Student: The target is a bacterial NIPSNAP family protein: MTMLCIIRYEIDPFQRDAFKHYAEQWGRIIPRCGGHLVGYFLPWQGTNYVGWGLIALESLSAYETYQERLRQDPDAQKNFAFAHEKRFISKEERNFVEVVDGTFDIPAMKP

The starting binder is: MVYESSDEFYEIAYEAYEKLENGGASLSPEEKRFYESILDYLRFQFGYSDDEIEELADEYRSR

The two are predicted to dock like this:
């Protein structure tokens, strides 16, 4: 079952560029750890502080393997430490949802 | 600056665990929220269980 991890970030609006850098690092790290990164999204219109990250996985076991790879990835550890140092994320909410078959088509997830 | 990639990660996790475990009642509400958010990050981004976080802290303490 394809699942989607939807991450809502509340971001310090004075540190938008730090969050952008953080997201760019995940853009490299997540795929090499087996996550299918849909994207990271910066605030545009509406709020000046809400961002999003969306990662899809083919199954719960793929998600568990992905998390294990993240734990061992030095750049993932460094990106975590960077976020801690800069404190640009004031709140993070994670929702895990089941994808309805036939309604989700991400090229990176196609064989 | 390799120390930032590994030692800092474990140090941050250890500090958050120890502060909440040993100093919870003495922490300000803001400090408590801060350390709790670090543990939540470990849980949700990296998939650590509470037992694994304790093991992580124990491992760092032995370094």
């Amino acid at each position: 079952m394809t699942m989607l991890c939807i991450i809502r970030y509340e971001i310090d609006p004075f540190q938008r560029d730090a969050f952008k850098h953080y997201a760019e690092q995940w853009g490299r790290i997540i795929p090499r750890c087996g996550g299918h990164l849909v994207g990271y999204f910066l605030p545009w219109q509406g709020t000046n502080y809400v961002g999003w990250g969306l990662i899809a996985l083919e199954s719960l076991s793929a998600y568990e393997t992905y998390q294990e790879r993240l734990r061992q990835d030095p750049d993932a550890q460094k990106n975590f430490a960077f976020a801690h140092e800069k404190r640009f994320i004031s709140k993070e909410e994670r929702n895990f949802v089941e994808v309805v078959d036939g309604t989700f088509d991400i090229p990176a997830m196609k064989p | 600056m390799v120390y930032e990639s590994s030692d800092e990660f474990y140090e941050i996790a250890y500090e958050a665990y120890e502060k909440l475990e040993n100093g919870g009642a003495s922490l300000s509400p803001e400090e408590k929220r801060f350390y709790e958010s670090i543990l939540d990050y470990l849980r949700f981004q990296f998939g650590y269980s509470d037992d694994e976080i304790e093991e992580l802290a124990d491992e760092y303490r032995s370094r």

Tutor: Every structure and binding outcome here is predicted by computation, and none is measured.

Student: What does S6T do to the binder?

Tutor: It is predicted to be neutral. S6, in a loop, only grazes target Q77, while threonine's extra methyl lets it pack there. The starting design remains the baseline.

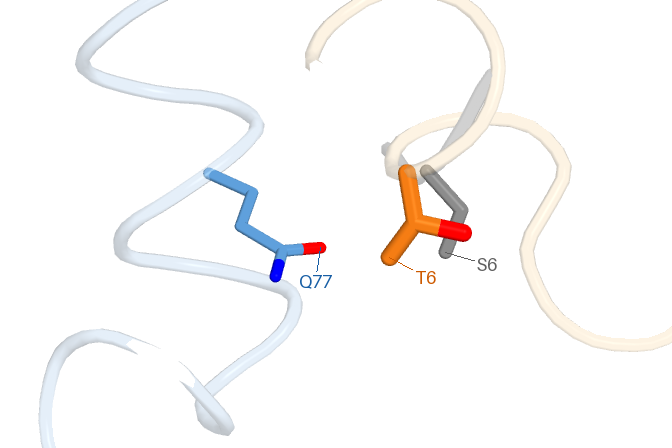
S6T beside target Q77, with the old side chain gray, the new one orange and the target blue. Only one of the repeated predictions is pictured each time, with dashes for its possible hydrogen bonds; some don't hold up in repeat predictions, and the text doesn't count them.

Student: What about F34L/I38L/F46W?

Tutor: This is expected to be a weaker binder, with no reliable pose. In the baseline, F34 and I38 rest on target H84, and F34 also meets R87. F46 nestles among target L70, R71, A76 and F80, where tryptophan may be too bulky, though no swap is tested alone.

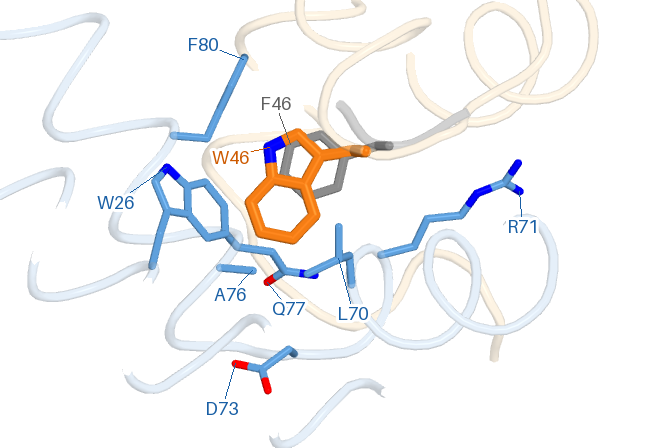
F46W overlaid on the baseline pose, near target L70, R71, A76 and F80.

Student: And S5Q/F9S/Y48Q?

Tutor: The set is predicted to be deleterious, leaving the binder's placement uncertain. S5 hardly meets the target, but F9 lies against target Q77 and F80, and Y48 against R71. Replacing both rings with polar groups probably sacrifices useful packing.

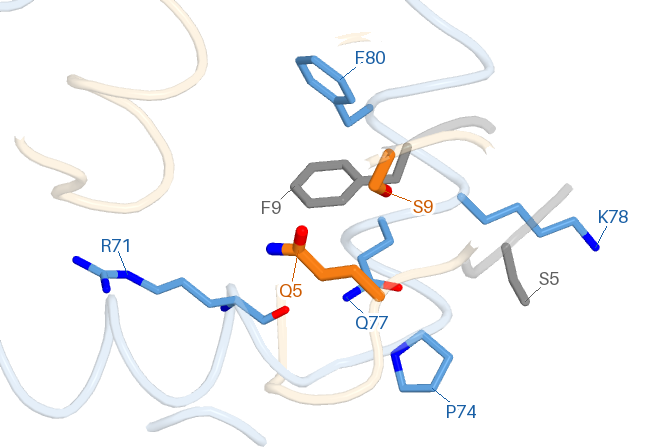
F9S and S5Q overlaid on the baseline pose, near target P74, Q77, K78 and F80.

Student: How does F9L/F44E/Q45D fare?

Tutor: We expect a weaker binder, and no clear pose emerges. Besides losing the F9 ring, it changes F44 and Q45, which both lean on target R94. Acids might seem suited to arginine, but aspartate may be too short to keep Q45's hydrogen bond there or its packing on target W26.

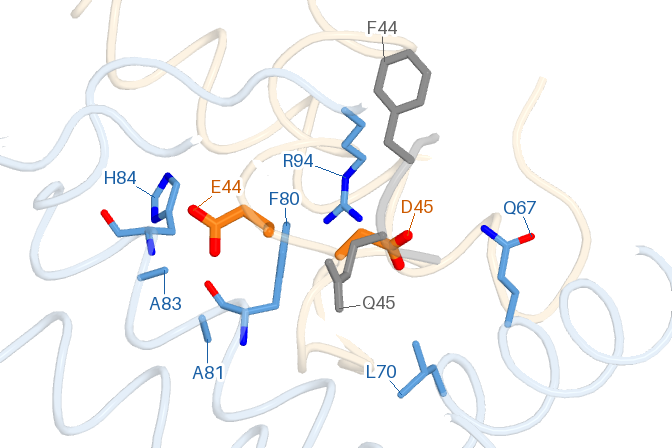
Q45D and F44E overlaid on the baseline pose, near target Q67, L70 and R94.

Student: What happens with Y48I/E52A?

Tutor: The pair is predicted to be deleterious, without a dependable pose. Both positions engage target R71, Y48 by packing and E52 through a salt bridge. Losing the ring and the charge together may loosen that grip.

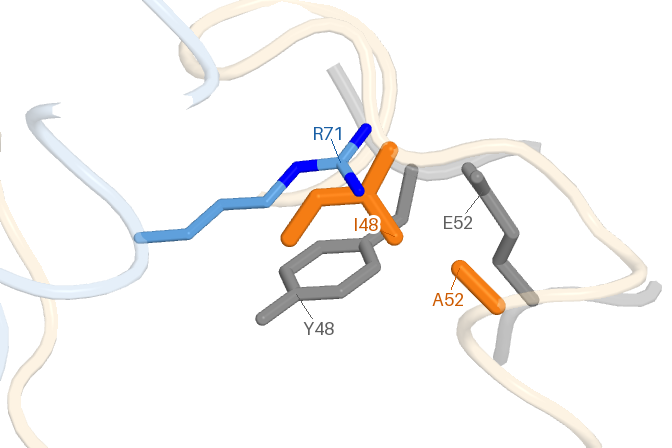
Y48I and E52A overlaid on the baseline pose, near target R71.

Student: And E8M/I12N/F46H?

Tutor: Weaker binding is expected, and the model cannot place it convincingly. E8 touches target A81, and I12 covers F80, A81 and H84. Asparagine at 12 and histidine at 46 bring polar groups to largely hydrophobic patches, a plausible cost.

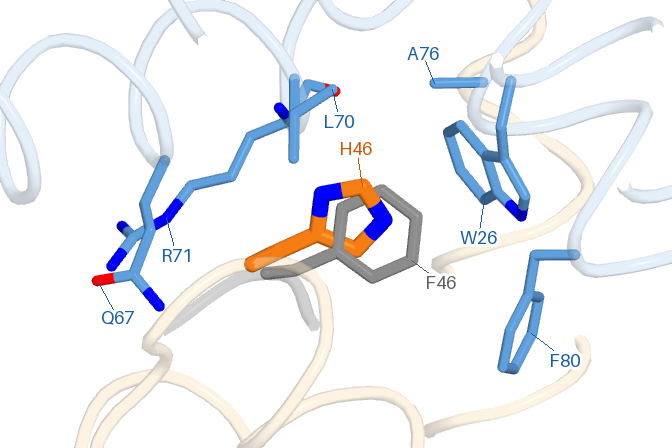
F46H overlaid on the baseline pose, near target L70, R71, A76 and F80.

Student: What about I12T/G47T/Y48E?

Tutor: Together they are predicted to be deleterious, with no trustworthy pose. G47 hydrogen-bonds to target R71 through its backbone, and branched threonine may distort that loop. Reduced packing at binder positions 12 and 48 could also contribute.

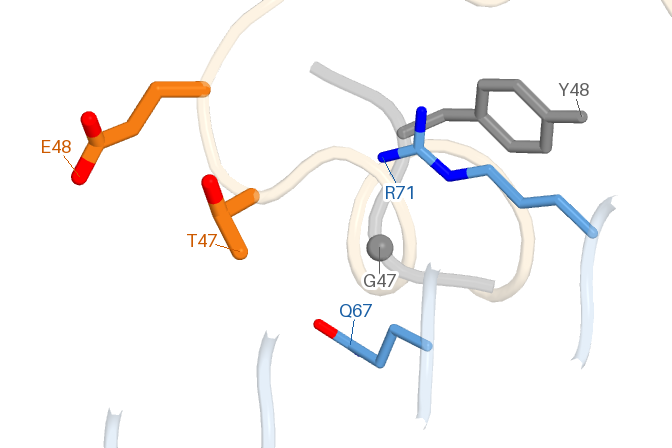
G47T and Y48E overlaid on the baseline pose, near target Q67 and R71.

Student: What does F44D do alone?

Tutor: It is expected to give a weaker binder, whose pose is unresolved. F44 makes a backbone hydrogen bond to target Q67 and lays its ring on R94. Aspartate could keep the bond, so the ring's packing may be what this baseline misses.

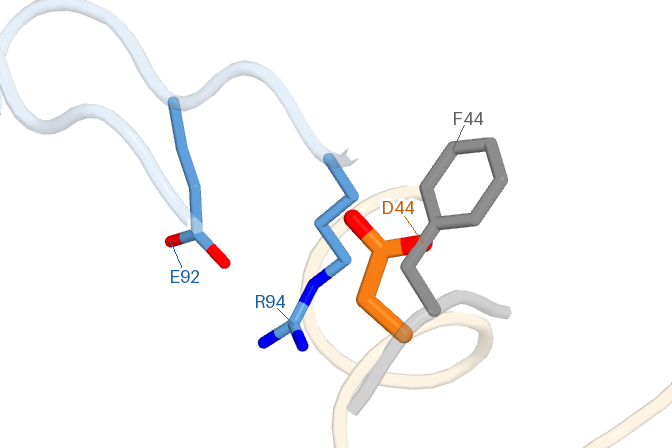
F44D overlaid on the baseline pose, near target E92 and R94.

Student: And E8N/F9Y/Y10R?

Tutor: These are predicted to be deleterious, and no firm pose results. E8 sits on target A81, while Y10 only brushes Q77. The hydroxyl added at binder position 9 might fit poorly beside target Q77 and F80, but the effects cannot be separated.

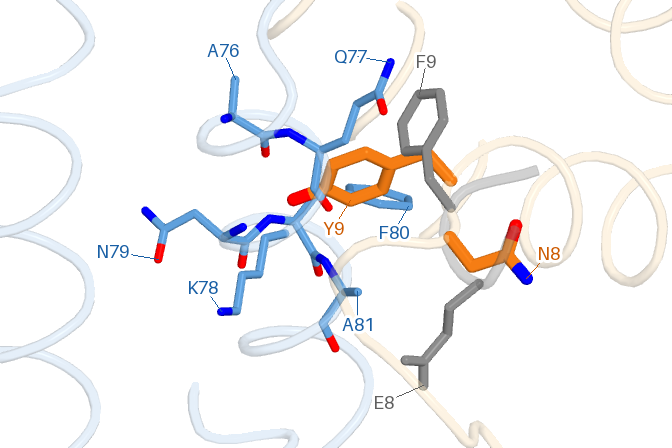
F9Y and E8N overlaid on the baseline pose, near target Q77, F80 and A81.

Student: How about Y41G?

Tutor: This swap is predicted to be beneficial and gives a new baseline. Y41, in the second helix, hydrogen-bonds to target Y22 and packs on Y22 and F80, whereas glycine only skims F80 and R94. Q45's packing on target R94 and E52's salt bridge to target R71 also disappear. The contacts do not explain the gain; perhaps removing the ring lets the helix settle differently.

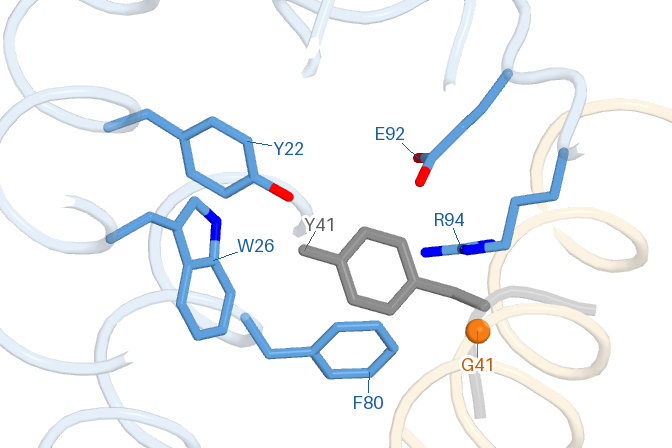
Y41G near target Y22, W26, F80 and R94.

Student: What comes of S6T/I12V/I38V?

Tutor: It is expected to be a stronger binder and becomes the baseline. Where serine grazed target Q77, T6 makes a backbone hydrogen bond to it and packs on K78. Both valines keep the isoleucines' partners: target F80 and H84, plus A81 for V12. Smaller hydrophobic groups seem sufficient, though the credit cannot be divided.

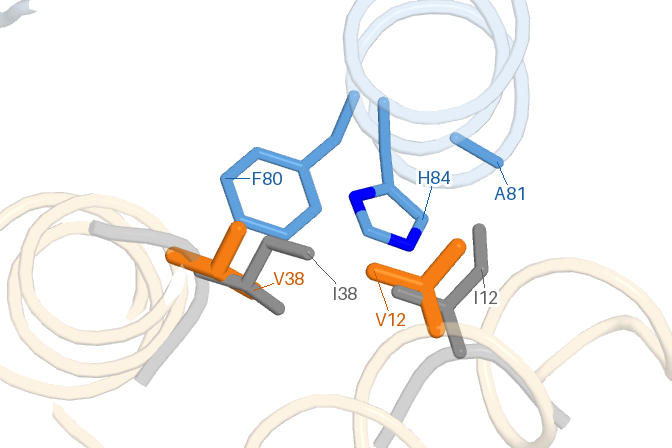
I12V and I38V beside target F80, A81 and H84.

Student: And E15P/Y35F/Q45Y?

Tutor: The combination is predicted to be strongly deleterious, with no credible pose. In this baseline, target R87 has a salt bridge with E15 and a hydrogen bond with Y35, and neither replacement can keep its bond. Proline may also disrupt the first helix, and tyrosine may crowd Q45's place by target W26 and R94.

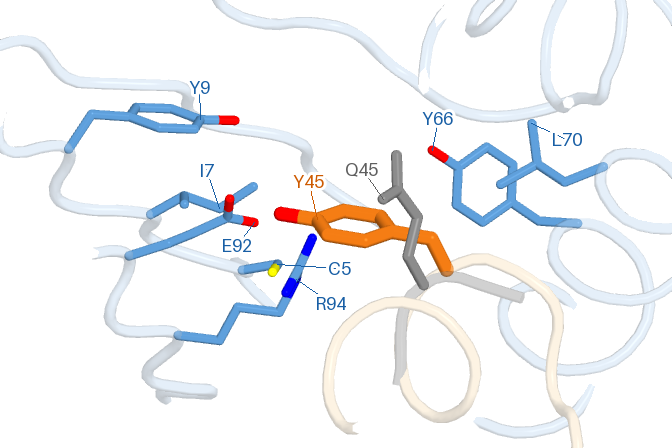
Q45Y overlaid on the baseline pose, near target Y66, L70, E92 and R94.

Student: What about S5L/E15Y/G47W?

Tutor: A much weaker binder is expected, and its position is unsettled. S5 only skims target Q77, but E15Y removes the charge paired with target R87. Tryptophan may also obstruct the loop where G47's backbone bonds to target R71.

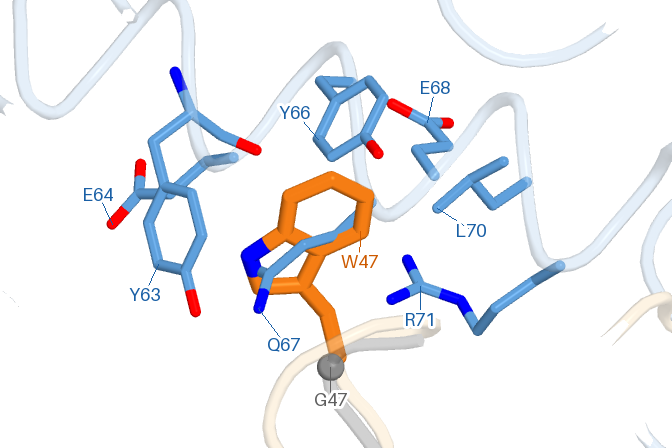
G47W overlaid on the baseline pose, near target Y63, Q67 and R71.

Student: How does F34H/S37L do?

Tutor: The pair is predicted to be beneficial and is carried forward. H34 keeps phenylalanine's packing on target H84 and R87 and adds a hydrogen bond to R87. S37 had no lasting contact, whereas leucine reaches target H84, I89 and E92, and Q45 packs on R94 again. These gains apparently outweigh losing the E15 and Y35 bonds to target R87 and R33's packing on target K91.

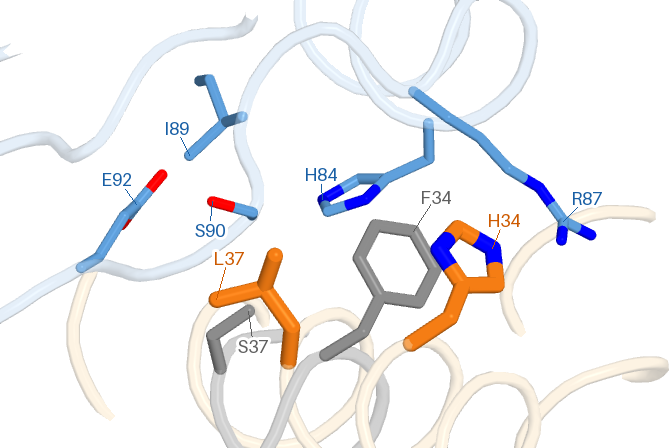
F34H and S37L beside target H84, R87, I89 and E92.

Student: And S5L/E31D/F44D?

Tutor: This design is expected to be a stronger binder, so it becomes the baseline. D31 forms a salt bridge with target R87 that E31 lacked. L5 gives up serine's hydrogen bond to target Q77, but T6 gains a hydrogen bond and packing there. D44 keeps the backbone bonds to target Y63 and Q67. F44 had already stopped packing on target R94, which may be why aspartate is now tolerated.

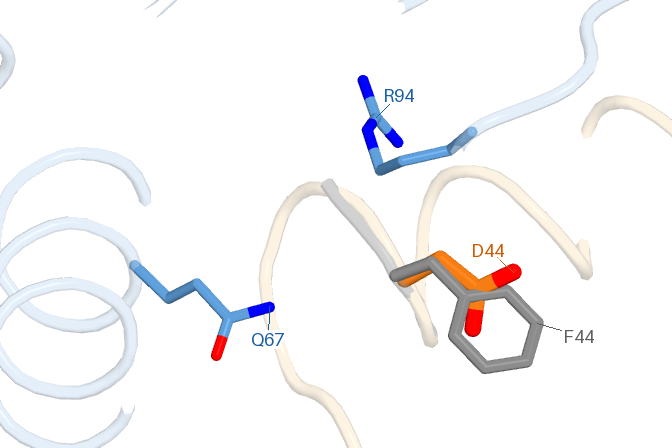
F44D near target Q67 and R94.

Student: What does Y14F/E18D/R33E change?

Tutor: It is predicted to be neutral, and the baseline stays. None of these helical positions holds a steady contact with the target before or after.

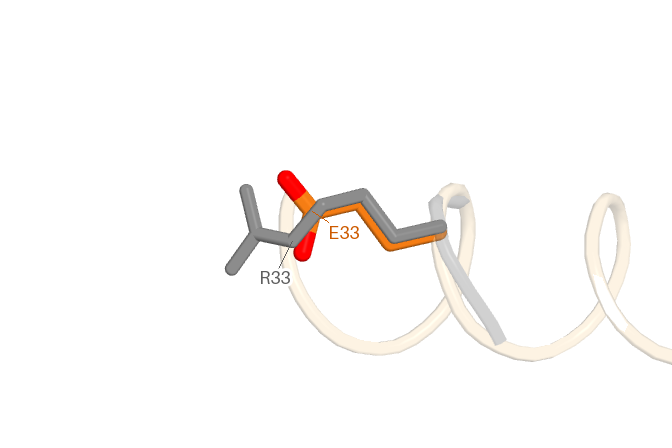
R33E, with no target residue close enough to show.

Student: What about V2K/E4N/E11R?

Tutor: The set is predicted to be beneficial and forms the new baseline. E4 only brushed target Q77, and none of the new residues contacts the target consistently. The binder becomes less negative, which might matter, but the contacts offer no explanation.

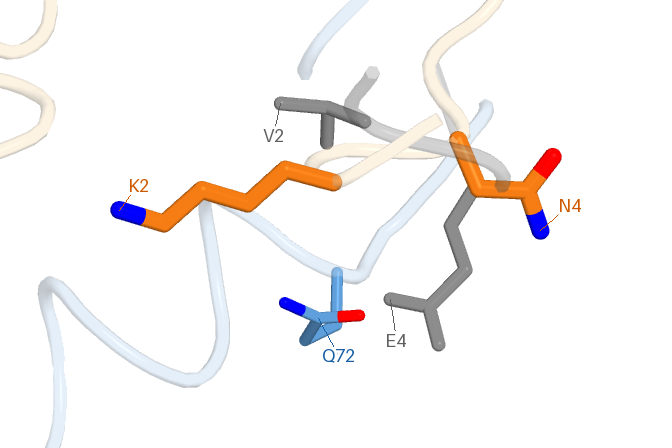
E4N and V2K near target Q72.

Student: And G23E?

Tutor: Binding is expected to be about unchanged, so the swap is not kept. Neither residue at this first-helix position engages the target. T6 picks up packing on target K78, and V12 on target E85, without evident benefit.

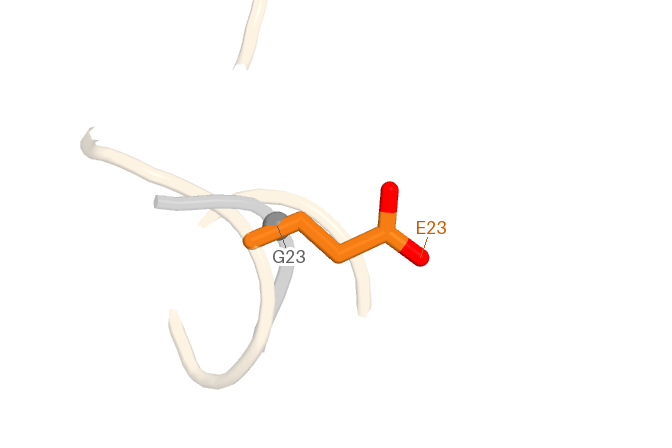
G23E, with no target residue within drawing range.

Student: How about G23E/D51Q/E54K?

Tutor: This is predicted to be neutral too, leaving the baseline in place. Positions 51 and 54, in the binder's third helix, make no lasting target contact either way, just like 23. T6 again gains packing on target K78.

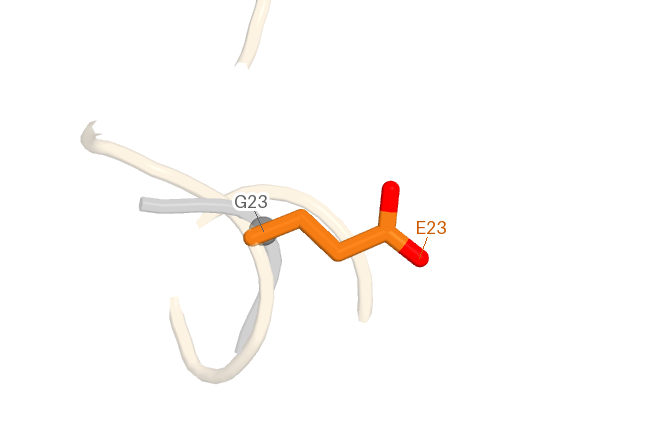
G23E, with no target residue nearby to draw.

Student: Which design is best overall?

Tutor: The one combining V2K/E4N/S5L/S6T/E11R/I12V/E31D/F34H/S37L/I38V/Y41G/F44D. It has a confidently modelled interface and is expected to be a much stronger binder than the start.

Its sequence is: MKYNLTDEFYRVAYEAYEKLENGGASLSPEDKRHYELVLDGLRDQFGYSDDEIEELADEYRSR

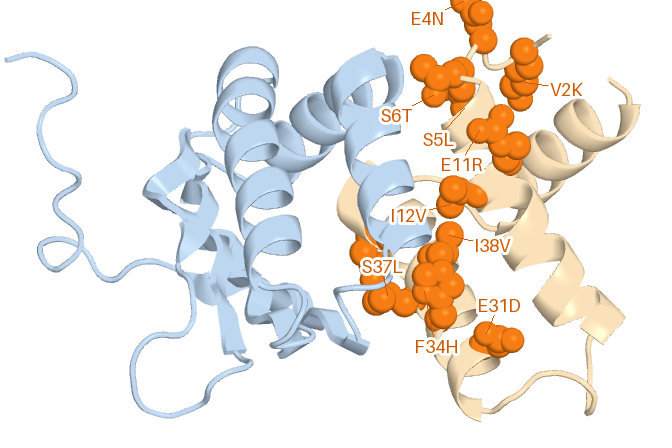
The final complex, with the target pale blue, the binder pale orange and side chains that differ from the start as orange spheres.

Student: So what does this target want from a binder?

Tutor: The predictions favor hydrophobic cover over target F80, A81 and H84, supplied by binder F9, V12, V38 and L42, with L37 extending to target I89. They favor phenylalanine at binder position 46, among target L70, R71, A76 and F80, followed by G47 and Y48 to hold R71 through a backbone bond and packing. Glycine is preferred to tyrosine at 41.

Around that core, target R87 suits an acid at binder position 31 and histidine at 34, and target Q77 suits threonine at 6. Binder Q45 rests on target W26 and R94, while position 44 bonds to Y63 and Q67 through its backbone.

The predictions discourage polar replacements at 9 and 12, changes at 45 to 48, and proline in the first helix, although that evidence comes from combined swaps. Context matters as well: F44D is predicted to be deleterious while the ring packs on target R94, yet belongs to the best design once that contact is gone.